The target was the chi subunit of DNA polymerase III from Maricaulales, possibly just one domain of it: MSDVASETSGPDYWFYHLEGSTLEGVLPDLLEKSLSRGWRVLVKLPPDKQKQFDDHLWTFRDDSFIPHGRDDEPMADWQPVLLSSDIKVATGFDIVFLLDGAEVEISEGVSRVMVMINGRSEQDVSRERGRWKALKAINASLAYYQQNERGRWEKRA

The starting design was a 63-residue minibinder: MKEKEEFKEIIKKIYSDLEEGASAEEIEEQIEVLKKIAEKYKNKATEQRVEYVEKMVKEALKQ

The predicted pose of the binder on its target:
């Protein structure tokens, strides 16, 4: 009987531990990679962070473009990257980024959940350690990554 | 830069005007302003932004 693990109902949860880099520094590259796969992206974040990341994505590099919008702006349904604090269920997205402890219910269509950890914050590390344990307890697919000195992501668990 | 900010504001106005029911002619005028600004940058990302906006406008006006 062939292995059909791809039929499992859950997404892959990738925990990205940031210490040498900032979220603002790494998020655009991760979004560009997601878009290059043809994926629609949900970036779930607290309401008080929406303007900050919206502005950042407009200006982060002169030679790069990430089509995006906020869930409270015109044409939100047309944006391949959606910044949202209000969405409760991630329906219609291929990948979800959880920033600053944000939560959303994951639907079956989601392939990957990126949990972004501020490694310079003991509070954030403790919170996400708890999320990791909860997901492990339900046998979710988990991976944990950190950047090395050269900025490459290395799997640590 | 002042021109990158103007580029962003024109795109956001195009989106707002689409939702408010602006005519295709009005939107096309704004797209032409967007293209003139994009010519100053002459880079791939700016061209992609204009193409993306044009595609979205075209699809939105069909509905």
């Amino acid at each position: 009987m062939s292995d059909v693990a791809s039929e499992t109902s859950g997404p892959d949860y990738w925990f990205y531990h940031l210490e040498g880099s900032t979220l603002e520094g790494v998020l655009p590259d991760l979004l560009e990679k997601s878009l290059s796969r043809g994926w629609r992206v949900l970036v779930k974040l607290p309401p008080d962070k929406q303007k900050q990341f919206d502005d950042h994505l407009w200006t982060f590099r002169d030679d790069s473009f990430i089509p995006h919008g906020r869930d409270d702006e015109p044409m939100a349904d047309w944006q391949p990257v959606l910044l949202s604090s209000d969405i409760k269920v991630a329906t219609g997205f291929d990948i979800v980024f959880l920033l600053d402890g944000a939560e959303v219910e994951i639907s079956e269509g989601v392939s990957r959940v990126m949990v972004m950890i501020n490694g310079r914050s003991e509070q954030d590390v403790s919170r996400e350690r708890g999320r990791w344990k909860a997901l492990k307890a339900i046998n979710a697919s988990l991976a944990y990554y950190q950047q090395n000195e050269r900025g490459r992501w290395e799997k640590r668990a | 830069m002042k021109e990158k900010e103007e580029f962003k504001e024109i795109i956001k106005k195009i989106y707002s005007d689409l939702e408010e029911g602006a005519s295709a002619e009005e939107i096309e005028e704004q797209i032409e302003v967007l293209k003139k600004i994009a010519e100053k940058y002459k880079n791939k990302a700016t061209e992609q932004r204009v193409e993306y906006v044009e595609k979205m406008v075209k699809e939105a006006l069909k509905q």

The site combined acidic target residues (Asp54, Asp55, Asp62, Asp63, Glu73) with aromatic and nonpolar ones (Trp58, Phe65, Pro67, Pro74, Met75, Trp78, Pro80), many of them in loops. The binder met this surface with helices 1 and 3. All structures and outcomes here were model predictions, so experiments might show different effects on binding.

## Candidate 1: K8F+R49N

K8F+R49N was predicted to bind worse than the starting design. Binder Lys8, in helix 1, had formed a salt bridge with target Asp55 and rested against Trp58. Binder Arg49, in helix 3, had hydrogen-bonded to the backbone of target Ser64 and touched Phe65. The edited binder could not be placed reliably, so its new contacts were unknown, and either edit could have been responsible.

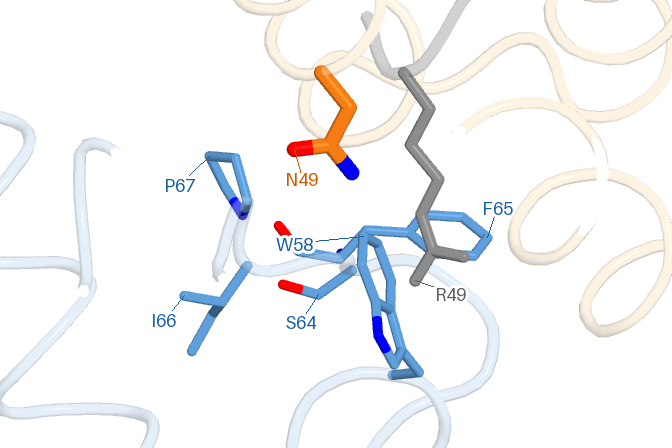
R49N is shown near target Trp58, Ser64 and Phe65, with the old side chain gray, the new one orange and target residues blue. Throughout, dashed lines are the polar contacts of just the one model drawn; the text counts only contacts that most of the models share.

## Candidate 2: K8M+E19D

With K8M+E19D, the modelled interaction got weaker. Methionine removed the charge that had paired with target Asp55. Aspartate shortened binder Glu19, which had reached from helix 1 to target Pro74 and Met75 and hydrogen-bonded to the latter's backbone. Lost charge and lost reach were both plausible causes, but no dependable structure emerged.

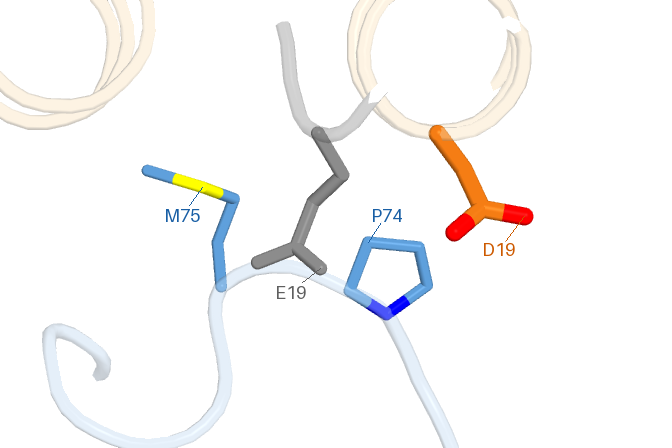
E19D is shown beside target Pro74 and Met75.

## Candidate 3: Y15P+M56A

Y15P+M56A was predicted to be deleterious. Binder Tyr15 had covered target Pro74 and Met75, while binder Met56 had lain against target Met75 and Trp78. Both edits removed nonpolar surface, and proline may also have disrupted helix 1, although the complex was too uncertain to show this.

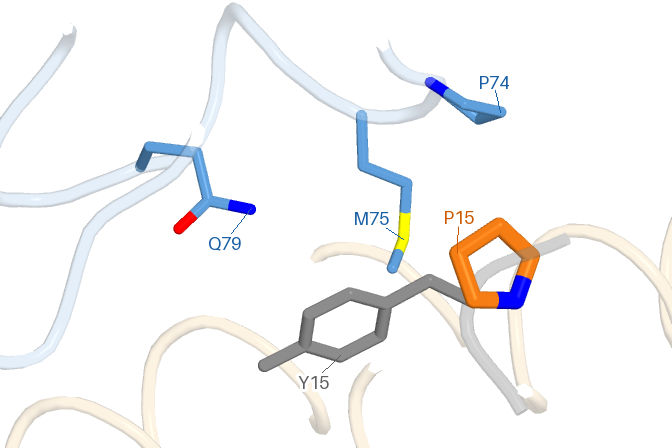
Y15P is shown with target Pro74, Met75 and Gln79.

## Candidate 4: N43T+Y52F

N43T+Y52F scored above the start and became the working design. In a binder loop, Asn43 had only grazed target Asp62 and Asp63, and threonine made no lasting contact. In helix 3, Phe52 kept the tyrosine's contacts with target Phe65, Pro67 and Pro80 but gave up its hydrogen bond to the Trp78 backbone. The hydroxyl therefore seemed dispensable in this nonpolar setting, though neither edit was tested alone.

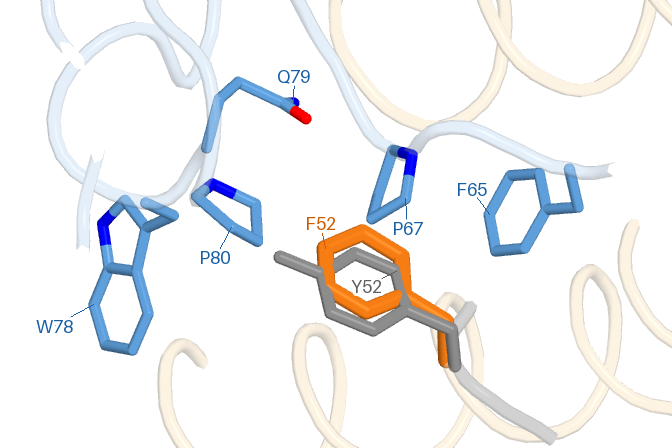
Y52F is shown among target Phe65, Pro67, Trp78 and Pro80.

## Candidate 5: K8L+S16I

K8L+S16I was expected to be a weaker binder than the working design. Binder Ser16 had only brushed target Pro74, whereas Lys8 had supplied a salt bridge to target Asp55 that leucine could not make. The new contacts could not be established. As before, removing the charge at binder position 8 accompanied a setback, but another edit clouded the interpretation.

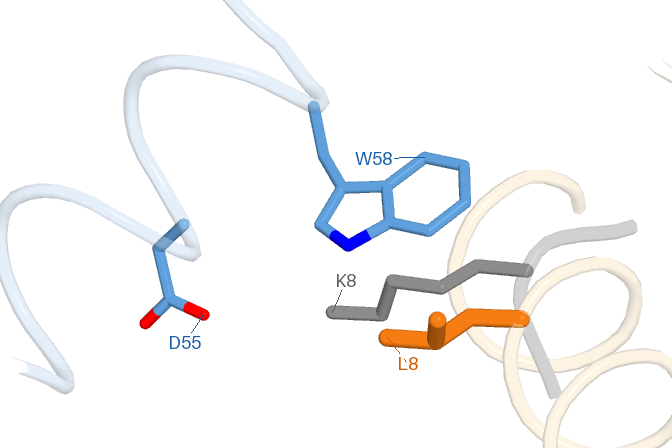
K8L is shown beside target Asp55 and Trp58.

## Candidate 6: K8R+I11V

K8R+I11V was predicted to bind better, and both edits were carried forward. Binder Arg8 formed salt bridges with target Asp54 as well as Asp55, probably because its broad guanidinium group could span neighbouring carboxylates. The smaller Val11 still touched target Trp58, and binder Phe7 now joined it there.

Elsewhere, binder Thr43 and Lys44 gained contacts with target Asp62 and Asp63, respectively. Binder Lys12 let go of target Asp54 and Trp58, and binder Ala45 left target Asp63. The gain could not be assigned to either edit alone.

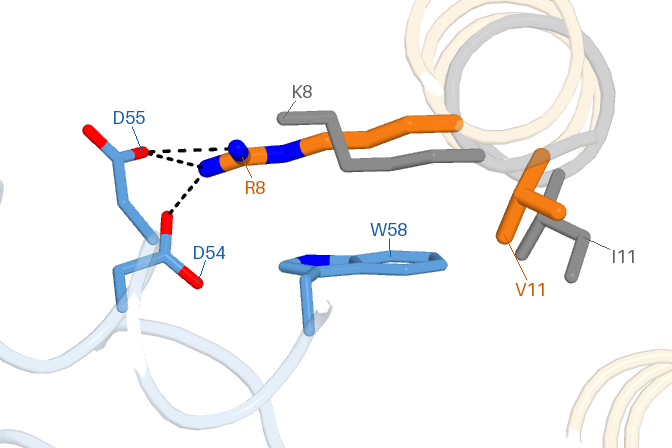
K8R+I11V is shown with target Asp54, Asp55 and Trp58.

## Candidate 7: V11I+F52N

V11I+F52N scored below the working design. The binder's restored Ile11 still met target Trp58, but Phe7 lost its contact with that ring. Binder Asn52 touched only target Phe65, leaving Pro67 and Pro80. A small polar side chain was probably a poor match for this nonpolar patch, although the reversal at position 11 may have contributed.

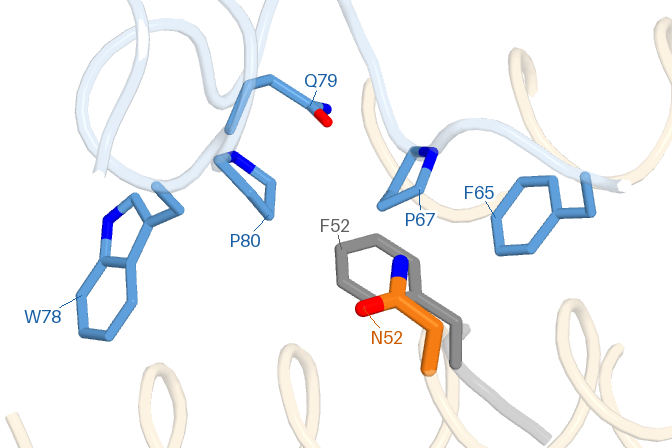
F52N is shown among target Phe65, Pro67 and Pro80.

## Candidate 8: E59R

E59R alone weakened the modelled interaction. Glutamate and arginine both lay against target Trp78 from late in helix 3, so the local contact did not explain the result. Farther away, binder Thr43 and Lys44 lost their contacts with target Asp62 and Asp63. Binder Ala45 gained a contact with target Ser64 but lost its backbone hydrogen bond to Asp62, suggesting a less favorable fit along that loop.

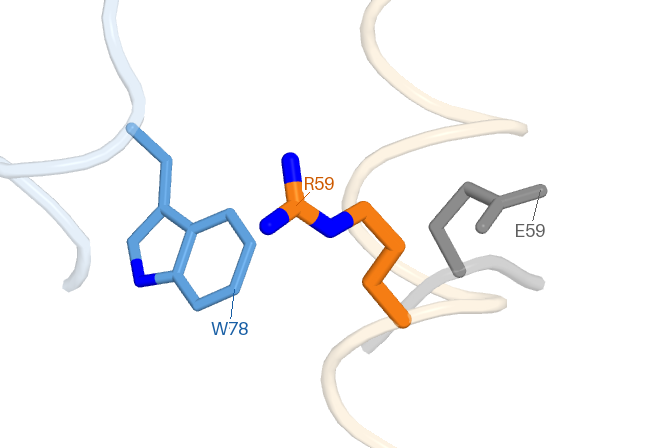
E59R is shown beside target Trp78.

## Candidate 9: M56L

M56L was predicted to be neutral, and the working design kept methionine. From helix 3, leucine still reached target Trp78 but no longer Met75, and binder Ala45 stopped resting against target Asp62. The position apparently tolerated another sizeable nonpolar residue.

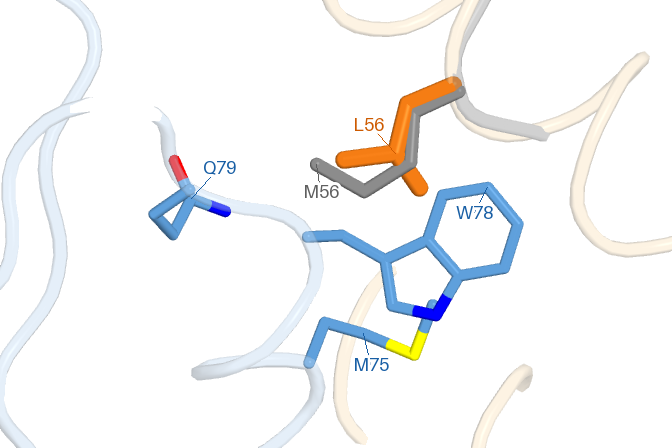
M56L is shown with target Met75, Trp78 and Gln79.

## Candidate 10: K12M

K12M was predicted to be beneficial and entered the working design. In helix 1, binder Lys12 had formed a salt bridge with target Glu73, whereas methionine simply lay against that residue. Binder Arg8 lost some close contact with target Asp55 but kept its salt bridges. Exposed ion pairs can contribute little because water competes for both partners, which may explain why this one was replaceable.

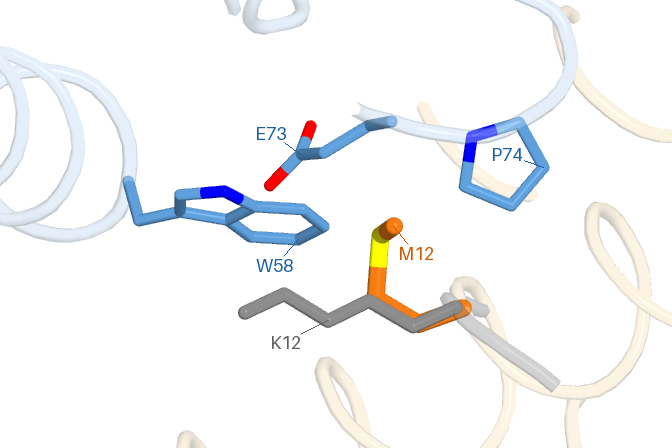
K12M is shown near target Trp58, Glu73 and Pro74.

## Candidate 11: R8I+T43N

R8I+T43N was expected to be a far weaker binder. Binder Ile8 still touched target Trp58 but could not pair with Asp54 or Asp55. Binder residue 43 shifted from target Asp62 to Asp63, and its neighbours Lys44 and Ala45 lost contacts along that loop. Gains elsewhere, including a hydrogen bond from binder Arg49 to the backbone of target Ile66, did not compensate. The lost salt bridges were a likely cause, though not an isolated one.

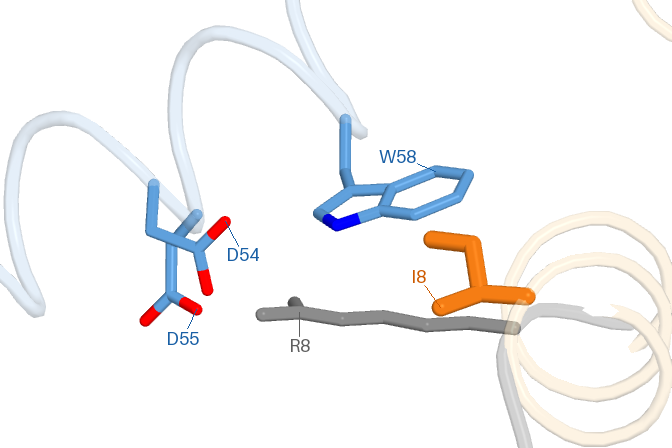
R8I is shown beside target Asp54, Asp55 and Trp58.

## Candidate 12: K4F+Q48K

With K4F+Q48K, the modelled interaction got stronger, and both edits were kept. Early in helix 1, binder residue 4 exchanged a salt bridge with target Asp62 for contacts with Trp58 and Thr59. In helix 3, Lys48 lay against target Phe65, as glutamine had. More nonpolar cover around Trp58 was a reasonable explanation, but the lysine might also have suited the acidic site.

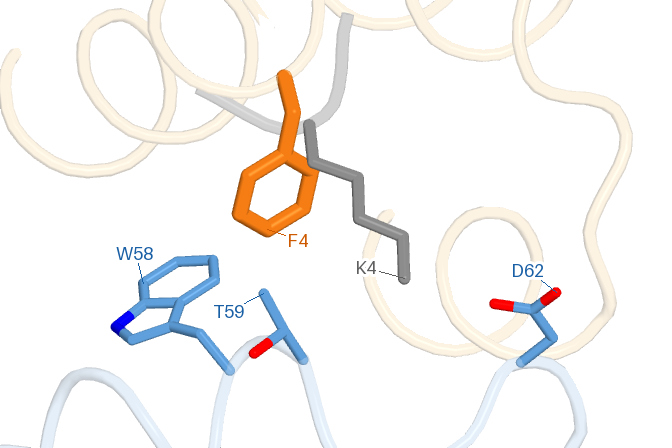
K4F is shown with target Trp58, Thr59 and Asp62.

## Candidate 13: Q30E

Q30E scored about level with the working design and was not kept. Neither side chain, on binder helix 2, made persistent contact with the target. A hydrogen bond appeared between binder Thr43 and the backbone of target Asp62, without evident benefit.

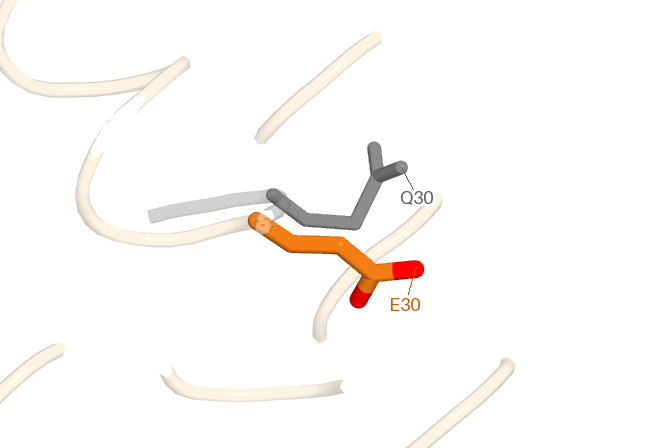
Q30E is shown with no target residue close enough to draw.

## Candidate 14: E6Q

E6Q left the modelled interaction essentially unchanged and was set aside. Although binder residue 6 belonged to helix 1, neither glutamate nor glutamine engaged the target steadily, which probably explained why the charge mattered little.

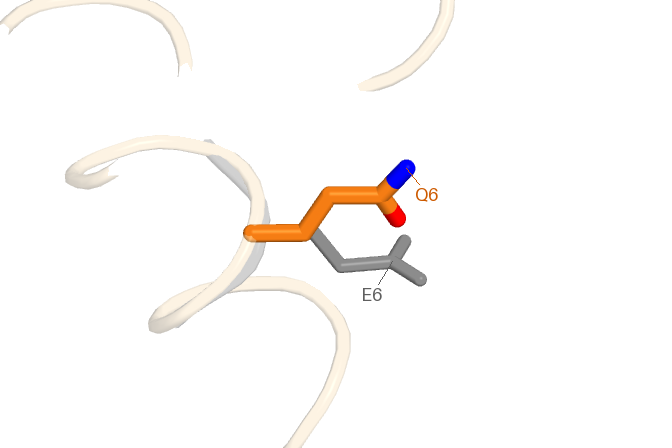
E6Q is shown without any nearby target residue.

## Candidate 15: T43Y+E59F

T43Y+E59F was predicted to bind far worse. Binder Tyr43 still touched target Asp62, and binder Phe59 still touched target Trp78, while binder Ala45 no longer nestled against Asp62. These modest changes did not account for so large a drop, and neither aromatic edit could be singled out.

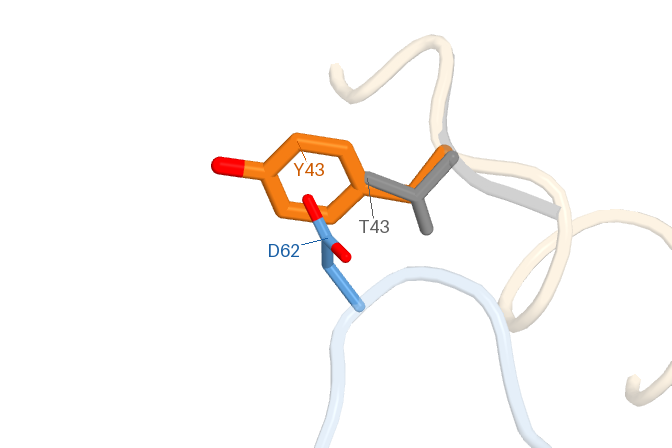
T43Y is shown beside target Asp62.

## Candidate 16: R8A

R8A scored far below the working design. Alanine retained contact with target Trp58 but lost the salt bridges to Asp54 and Asp55. Neither removing a positive charge near target Arg70 nor gaining a hydrogen bond from binder Arg49 to the target Trp58 backbone made up for it. This edit isolated position 8 and supported the inference that its charge mattered, consistent with every uncharged replacement tried there.

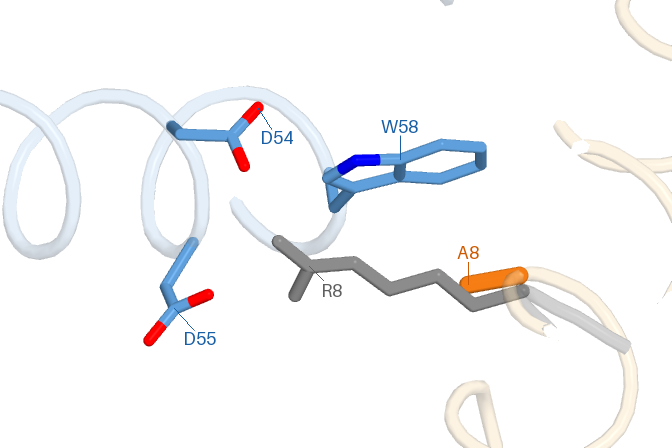
R8A is shown with target Asp54, Asp55 and Trp58.

## The resulting design

The best design overall was candidate 12, which carried K4F+K8R+I11V+K12M+N43T+Q48K+Y52F. Its interface was modelled with confidence, and it was predicted to bind far better than the start.

Its sequence was: MKEFEEFREIVMKIYSDLEEGASAEEIEEQIEVLKKIAEKYKTKATEKRVEFVEKMVKEALKQ

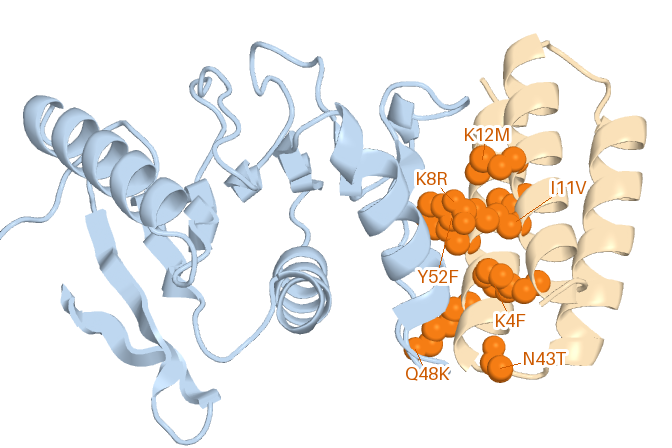
The whole final complex is shown with the target pale blue, the binder pale orange and side chains that differ from the start as orange spheres.

The predictions most clearly favored a positive side chain at binder position 8, with arginine reaching target Asp54 and Asp55. Beside it, they favored nonpolar cover for target Trp58, supplied by binder Phe4, Phe7 and Val11, and methionine over lysine at position 12. Binder Tyr15, Leu18 and Glu19 covered the target's Pro74 and Met75 stretch, although their separate contributions were untested.

On helix 3, the favored design placed Phe52 against target Phe65, Pro67 and Pro80, and either methionine or leucine served at position 56 beside target Trp78. Binder Lys48 and Arg49 lay against target Phe65, while the backbones of binder Lys44 and Ala45 hydrogen-bonded to that of target Asp62.

The predictions argued against an uncharged residue at binder position 8 and against arginine at 59. Less certainly, because the edits came in pairs, they discouraged a small polar residue at 52, proline at 15 with alanine at 56, and aromatic residues at 43 and 59 together.